Antibody Fv recognition of a CxxH/CxxC protein

The target was a CxxH/CxxC protein from Bacillota.

Target sequence: MDKKEKTIRIEGKDVALHPEHPVRFACMEHADTQIDEYVDEFEAAPDTYRAASIEDDKLDKRCRECGAPAEIALLREKGM

Starting Fv, with the heavy and light chains each numbered sequentially: VH: QITLKESGPTLVKPTQTLTLTCTFSGFSLSINYIEISWIRQPPGKALEWLASINRRDEKLYNPSLKSRLTVTKDTSKNQVVLTMTNMDPVDTATYYCARLIIGTLAYWGQGTLVTVSS VL: DIQMTQSPSSLSTSVGDRVTITCRASQDINNYVAWYQQKPGKAPKLLIYDATKLHSGVASRFSGSGSGTDFTFTISSLQPEDVATYFCQQDGEGTWTFGQGTKLEIK

In silico complex, binder last:
Amino acid sequence: MDKKEKTIRIEGKDVALHPEHPVRFACMEHADTQIDEYVDEFEAAPDTYRAASIEDDKLDKRCRECGAPAEIALLREKGM
Amino acid sequence: QITLKESGPTLVKPTQTLTLTCTFSGFSLSINYIEISWIRQPPGKALEWLASINRRDEKLYNPSLKSRLTVTKDTSKNQVVLTMTNMDPVDTATYYCARLIIGTLAYWGQGTLVTVSS
Amino acid sequence: DIQMTQSPSSLSTSVGDRVTITCRASQDINNYVAWYQQKPGKAPKLLIYDATKLHSGVASRFSGSGSGTDFTFTISSLQPEDVATYFCQQDGEGTWTFGQGTKLEIK
Repeated sequence: MDKKEKTIRIEGKDVALHPEHPVRFACMEHADTQIDEYVDEFEAAPDTYRAASIEDDKLDKRCRECGAPAEIALLREKGM
Repeated sequence: QITLKESGPTLVKPTQTLTLTCTFSGFSLSINYIEISWIRQPPGKALEWLASINRRDEKLYNPSLKSRLTVTKDTSKNQVVLTMTNMDPVDTATYYCARLIIGTLAYWGQGTLVTVSS
Repeated sequence: DIQMTQSPSSLSTSVGDRVTITCRASQDINNYVAWYQQKPGKAPKLLIYDATKLHSGVASRFSGSGSGTDFTFTISSLQPEDVATYFCQQDGEGTWTFGQGTKLEIK
């Protein structure tokens, strides 16, 4: 049996992620652009969190649009 | 870039209900997916938060005004609507809508002055 | 309910001077403080969020510091276009409250 469950640590809690929706990052200027693209691509609205609240040092926390340090994380919680 | 604009009456009589609309332009994103706050400012006074509505249609209200406020989304018109009942002259203020991003009021409309007077 | 006490209520100083404005929160709010600039007849403009981070397009002479309950906003060298009212705001407890503002003028 394959393990497909993804979790990420947010504000000290493990959060289950939707398996088919990525975690993305945006700066304040590009937050709305990135939400729009997320919805267009996945037909689902992302949840938003402070990027600093994501406790995972393997993720590239730079804005997907411009490469600046990100302020917002976009993701889909499982069951949402 | 996203642009917000408040619209509604500029003059309201005491006891009437105020209805304000926040209209969004500058991108195609549905209002259903973003968070919006309403804030007011009486002339020469501090800003006062009124209400917020998030992407899950969850609503937060200023506790001191909660019984008088309703915030809703109208996704067919891409608008957020604020209703405030039983207006009084002390409610005279400029009313703003603002884009709420992770707790921060990042982009503001120009505001609309609402005067409550006979 | 969190109260934000801002001081001073007004300040008059010279171009080139260092300006310091403080806010104190009635309880620990971590770093969830924003600072806004407001000119007469205009909407507030976000300058600083999360106590220390400059919003896009904001001049580097503006800065913020502090955590917990005590927060400071600084203009390192006052410019003529900085004449405005400045507000602090807490944004972390399911409500949003503002300081009463500091009116900044040039001598």

Nothing was measured in the laboratory, and every structure and outcome here was a computed prediction.

Candidate 1. The replacement heavy A106V changed a CDR-H3 alanine that had no consistent contact with the target. The candidate outperformed the starting design in silico and became the baseline. The valine rested against target M28, which suggested that its two extra methyl groups reached a nonpolar surface for which alanine had been too short.

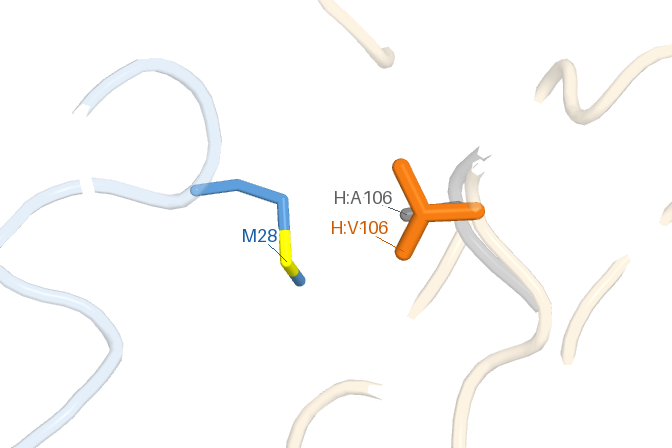
Heavy A106V beside target M28, with the old side chain in gray, the new one in orange and the target in blue. Here and below, any dashes link polar atoms that lie close in one sampled model; the text follows the consensus of the predictions, so the two can differ.

Candidate 2. Heavy G103S added a small polar side chain to a CDR-H3 position with no regular target partner. Predicted affinity was essentially unchanged, and the baseline was kept. The serine formed a hydrogen bond to target R50, while the backbone hydrogen bond between heavy I102 and that same residue disappeared. One bond had probably been traded for another.

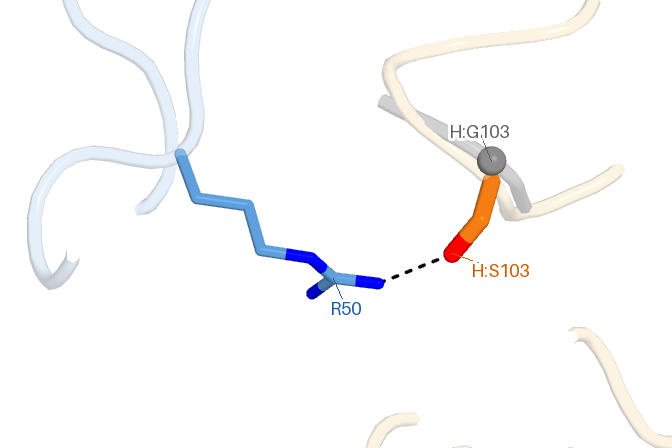
Heavy G103S shown with target R50.

Candidate 3. Heavy R99S replaced the CDR-H3 arginine that formed a salt bridge with target D32. Predicted affinity was far lower, so the arginine stayed. No reliable bound arrangement emerged from which to read new contacts. Serine is short and uncharged, and the loss of the ion pair was the likely cause.

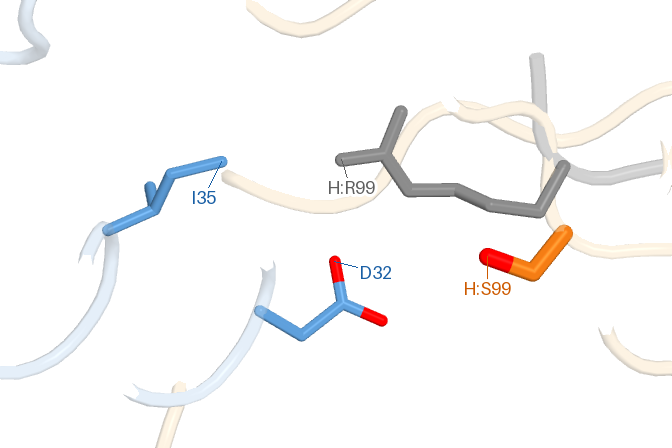
Heavy R99S with target D32 and I35.

Candidate 4. In CDR-H2, heavy R56Y exchanged an arginine that paired with target D47 and lay against target M80. This candidate underperformed the baseline in silico and was set aside. The tyrosine made a hydrogen bond to target D47 but no longer packed against the methionine. A neutral hydroxyl apparently could not make up for both the charge and the packing of the arginine.

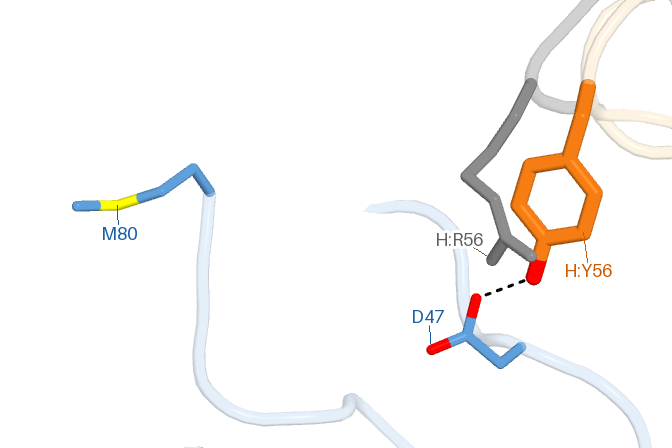
Heavy R56Y alongside target D47 and M80.

Candidate 5. Light H55A removed a CDR-L2 ring that only grazed target M28. The candidate matched the baseline in silico and was not carried forward. The alanine made no lasting contact with the target, so the histidine's glancing touch had probably contributed little.

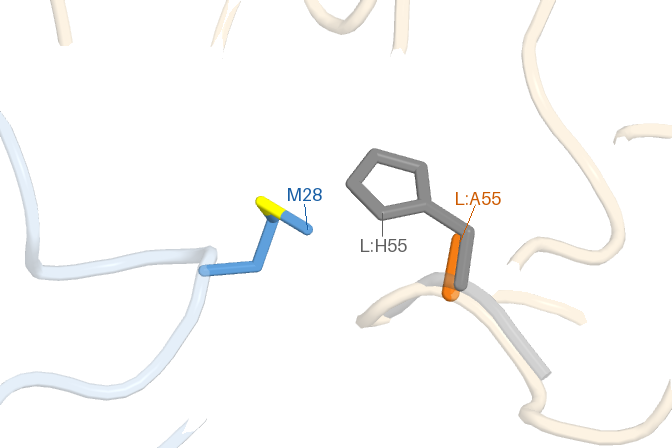
Light H55A shown with target M28.

Candidate 6. Light D50R reversed the charge of a CDR-L2 aspartate that formed a salt bridge with target R50 but also sat near the negative charge of target E71. Predicted affinity stayed about level, and the aspartate was retained. The new arginine paired with target E71, while light Y49 lost its hydrogen bond to that glutamate. With target charges of both signs within reach, either side chain could find a partner, and the gains and losses seemed to cancel.

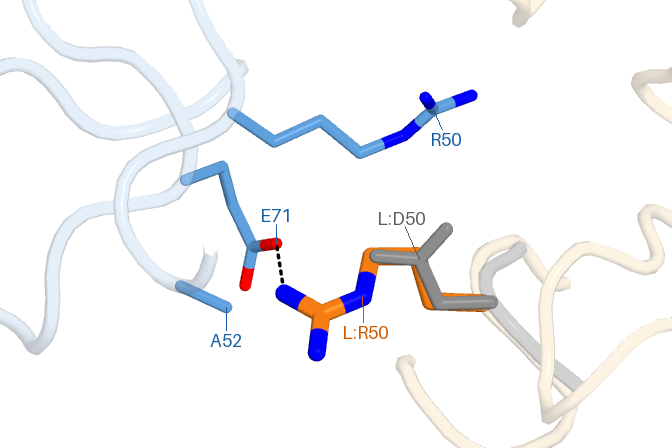
Light D50R with target R50, A52 and E71.

Candidate 7. Heavy R99F put an aromatic ring in place of the CDR-H3 arginine paired with target D32. In silico it underperformed the baseline by a wide margin, and it was dropped. The Fv could not be placed on the target with confidence. Since a large neutral residue had fared as poorly as a small one, bulk alone appeared to be no substitute for positive charge.

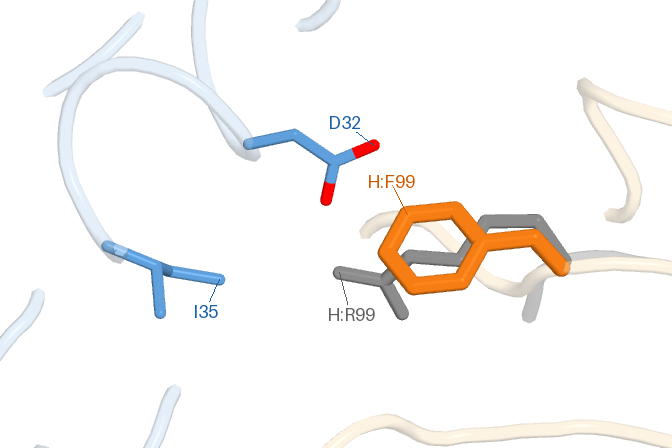
Heavy R99F laid onto the earlier design's pose, with target D32 and I35.

Candidate 8. Heavy R99K exchanged the same arginine, the partner of target D32, for lysine. Predicted affinity was lower, though the fall was smaller than with serine or phenylalanine, and the baseline stood. Lysine preserved the salt bridge, but heavy L29 lost contact with target I35, and heavy R55 lost both its packing on target P46 and its hydrogen bond to that residue's backbone. Charge thus seemed to supply only part of what was needed. Arginine's longer reach and flat guanidinium group may also have held the neighboring loops in register with the target.

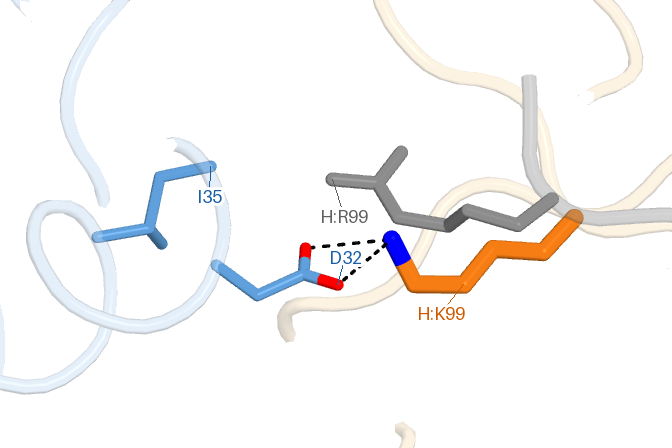
Heavy R99K beside target D32 and I35.

Candidate 9. Heavy Y33R replaced a CDR-H1 tyrosine that lay against target V39 and A45. The candidate underperformed in silico, and tyrosine was kept. The arginine gave up that packing and came close to the like charge of target R76. Contacts of heavy L29 with target I35 and of heavy I102 with target Y49 also vanished. Leaving a nonpolar patch uncovered while adding repulsion plausibly accounted for the decline.

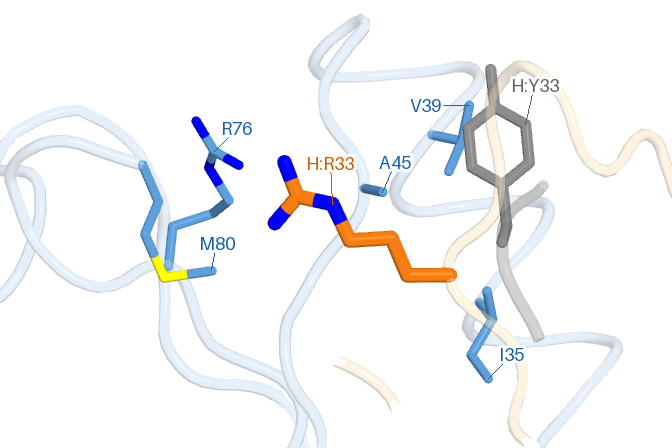
Heavy Y33R with target I35, V39, A45, R76 and M80.

Candidate 10. Heavy S28N lengthened a CDR-H1 side chain that was hydrogen bonded to target D36. There was no clear change in predicted affinity, and the serine remained. The asparagine only brushed the aspartate. The original bond was probably worth little, as often happens when water can satisfy both partners instead.

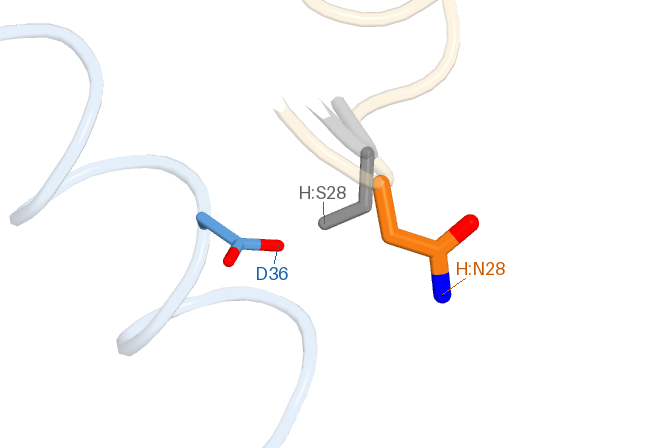
Heavy S28N shown with target D36.

Candidate 11. Heavy V106K placed a long, charged side chain where the CDR-H3 valine had rested on target M28. Predicted affinity was lower than for the baseline, which kept its valine. The lysine still touched target M28 and added a hydrogen bond to its backbone, and heavy I2 gained a contact with target D32. These added contacts did not explain the result, although the cost of drawing a charged group partly out of water was one possibility.

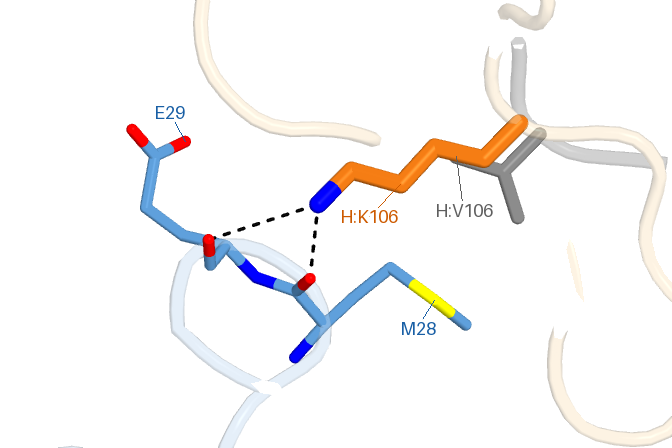
Heavy V106K with target M28 and E29.

Candidate 12. Light E93N neutralized a CDR-L3 glutamate that did not regularly meet the target. The candidate performed on a par with the baseline in silico and was not adopted. The asparagine likewise found no partner. Elsewhere heavy I102 lost its contact with target Y49, apparently at little cost.

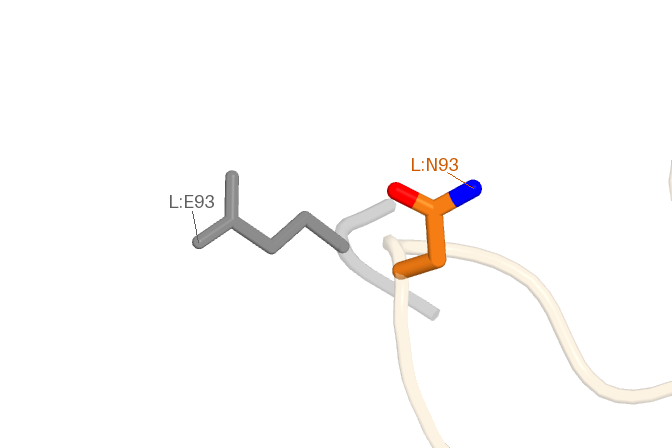
Light E93N, with no target residue close enough to be drawn.

Candidate 13. Heavy L29P introduced proline into CDR-H1, where leucine had packed against D32, I35 and D36 on a target helix. Predicted affinity was higher, and this candidate, which also carried heavy V106, became the baseline. The proline touched the same target residues, so the contacts alone offered no explanation. Because its ring restricts the backbone, proline may have held the loop in a shape suited to the helix.

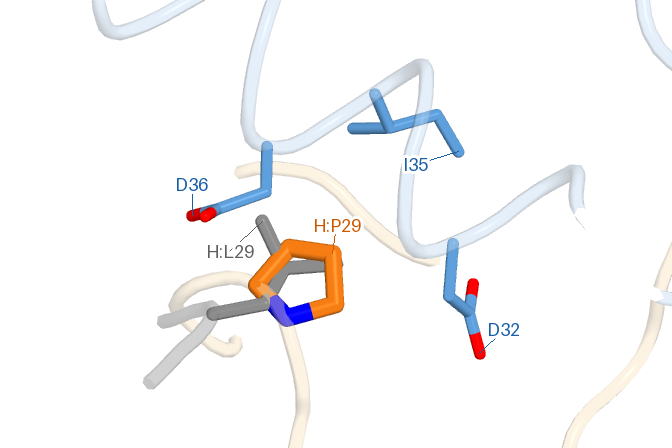
Heavy L29P alongside target D32, I35 and D36.

Candidate 14. Light E93N was tried on the baseline that now contained heavy P29, where the glutamate still had no steady target partner. Once more predicted affinity hardly moved, and the replacement was left out. The asparagine made no stable contact, and this time heavy I102 lost its packing against target E71. Similar outcomes in two backgrounds suggested that the charge at this CDR-L3 position mattered little.

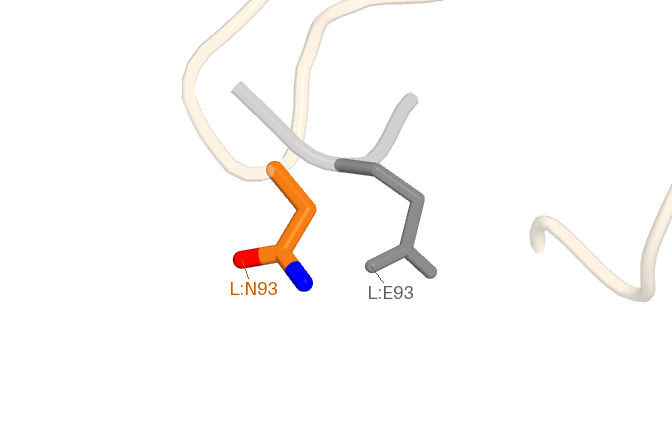
Light E93N in close-up, with no target residue near enough to appear.

Candidate 15. Heavy V106W substituted the largest aromatic side chain for the valine touching target M28. The candidate underperformed severely in silico and was discarded. Tryptophan still met the methionine, but the surrounding CDR-H3 contacts changed. Heavy I101 lost target A31, and heavy I102 lost target M28 and E71 while gaining target T48. The bulky ring had probably displaced its neighbors. Taken with the alanine and lysine results, this pointed to a site suited to a nonpolar group of modest size.

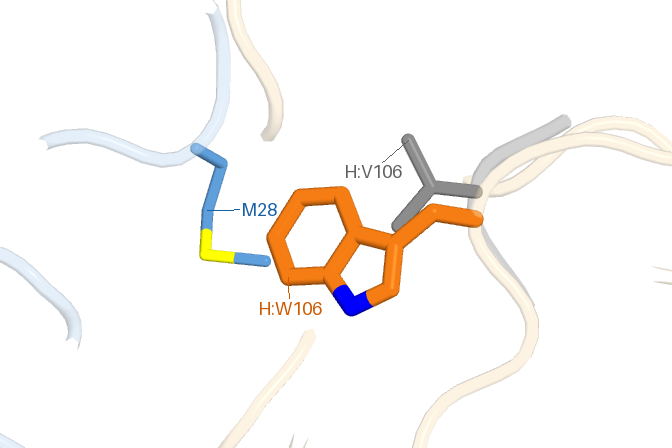
Heavy V106W beside target M28.

Candidate 16. Heavy R55H replaced a CDR-H2 arginine that packed along target A45, P46 and D47, with a hydrogen bond to the proline's backbone and a salt bridge to the aspartate. It outperformed the baseline in silico and was carried forward. The histidine kept the backbone bond and the packing on target A45 and D47, and a hydrogen bond to the aspartate took the place of the salt bridge. Heavy I102 gained target T48 and lost target E71, while heavy R56 came near the like charge of target R76. The compact ring may have satisfied the same polar partners with less loss of flexibility, though these mixed changes left the cause uncertain.

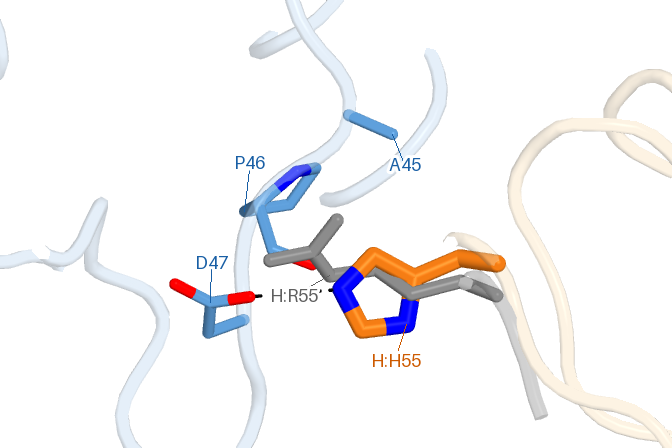
Heavy R55H with target A45, P46 and D47.

Candidate 17. Light I29V shortened a CDR-L1 isoleucine that had no persistent contact with the target. Predicted affinity was much the same, and the baseline was retained. The valine did not engage the target either, and the loop presumably tolerated the loss of one carbon.

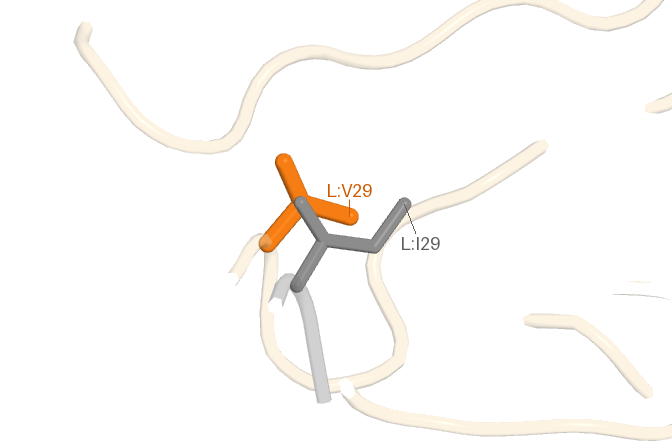
Light I29V, with no target residue within drawing distance.

The best design overall was candidate 16, which combined heavy A106V, L29P and R55H. Its predicted affinity was far higher than that of the starting Fv, and its interface was modelled with confidence.

Final sequence: VH: QITLKESGPTLVKPTQTLTLTCTFSGFSPSINYIEISWIRQPPGKALEWLASINHRDEKLYNPSLKSRLTVTKDTSKNQVVLTMTNMDPVDTATYYCARLIIGTLVYWGQGTLVTVSS VL: DIQMTQSPSSLSTSVGDRVTITCRASQDINNYVAWYQQKPGKAPKLLIYDATKLHSGVASRFSGSGSGTDFTFTISSLQPEDVATYFCQQDGEGTWTFGQGTKLEIK

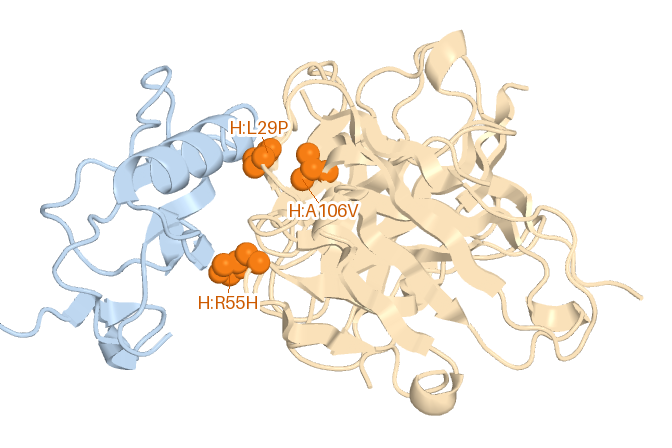
The whole final complex, with the target in pale blue, the binder in pale orange and the side chains that differ from the start as orange spheres.

Against this target, the predictions favored arginine at heavy 99, facing target D32, and at heavy 56, facing target D47. Heavy 99 was especially demanding, since even lysine fell short. At heavy 55, however, a hydrogen-bonding histidine was preferred to arginine, so not every salt bridge needed preserving.

On the nonpolar surfaces, the predictions favored valine at heavy 106 against target M28, proline at heavy 29 against the helix bearing target D32 and I35, and tyrosine at heavy 33 over target V39 and A45. Heavy F27 also lay along that helix, and heavy I101 and I102 packed around target M28 and I72, although these three were never varied.

The light chain met target R50 through its Y32, D50 and D91, and target E71 through its Y49 and K53. Of these only light D50 was replaced, and it tolerated a reversal of charge. None of the light chain replacements clearly shifted predicted affinity, nor did the small polar replacements at heavy 28 and 103.

The predictions argued against a neutral residue at heavy 99, tyrosine at heavy 56, arginine at heavy 33 near target R76, and a charged or very bulky side chain at heavy 106. Overall, they favored keeping the two anchoring arginines and fitting compact side chains around them.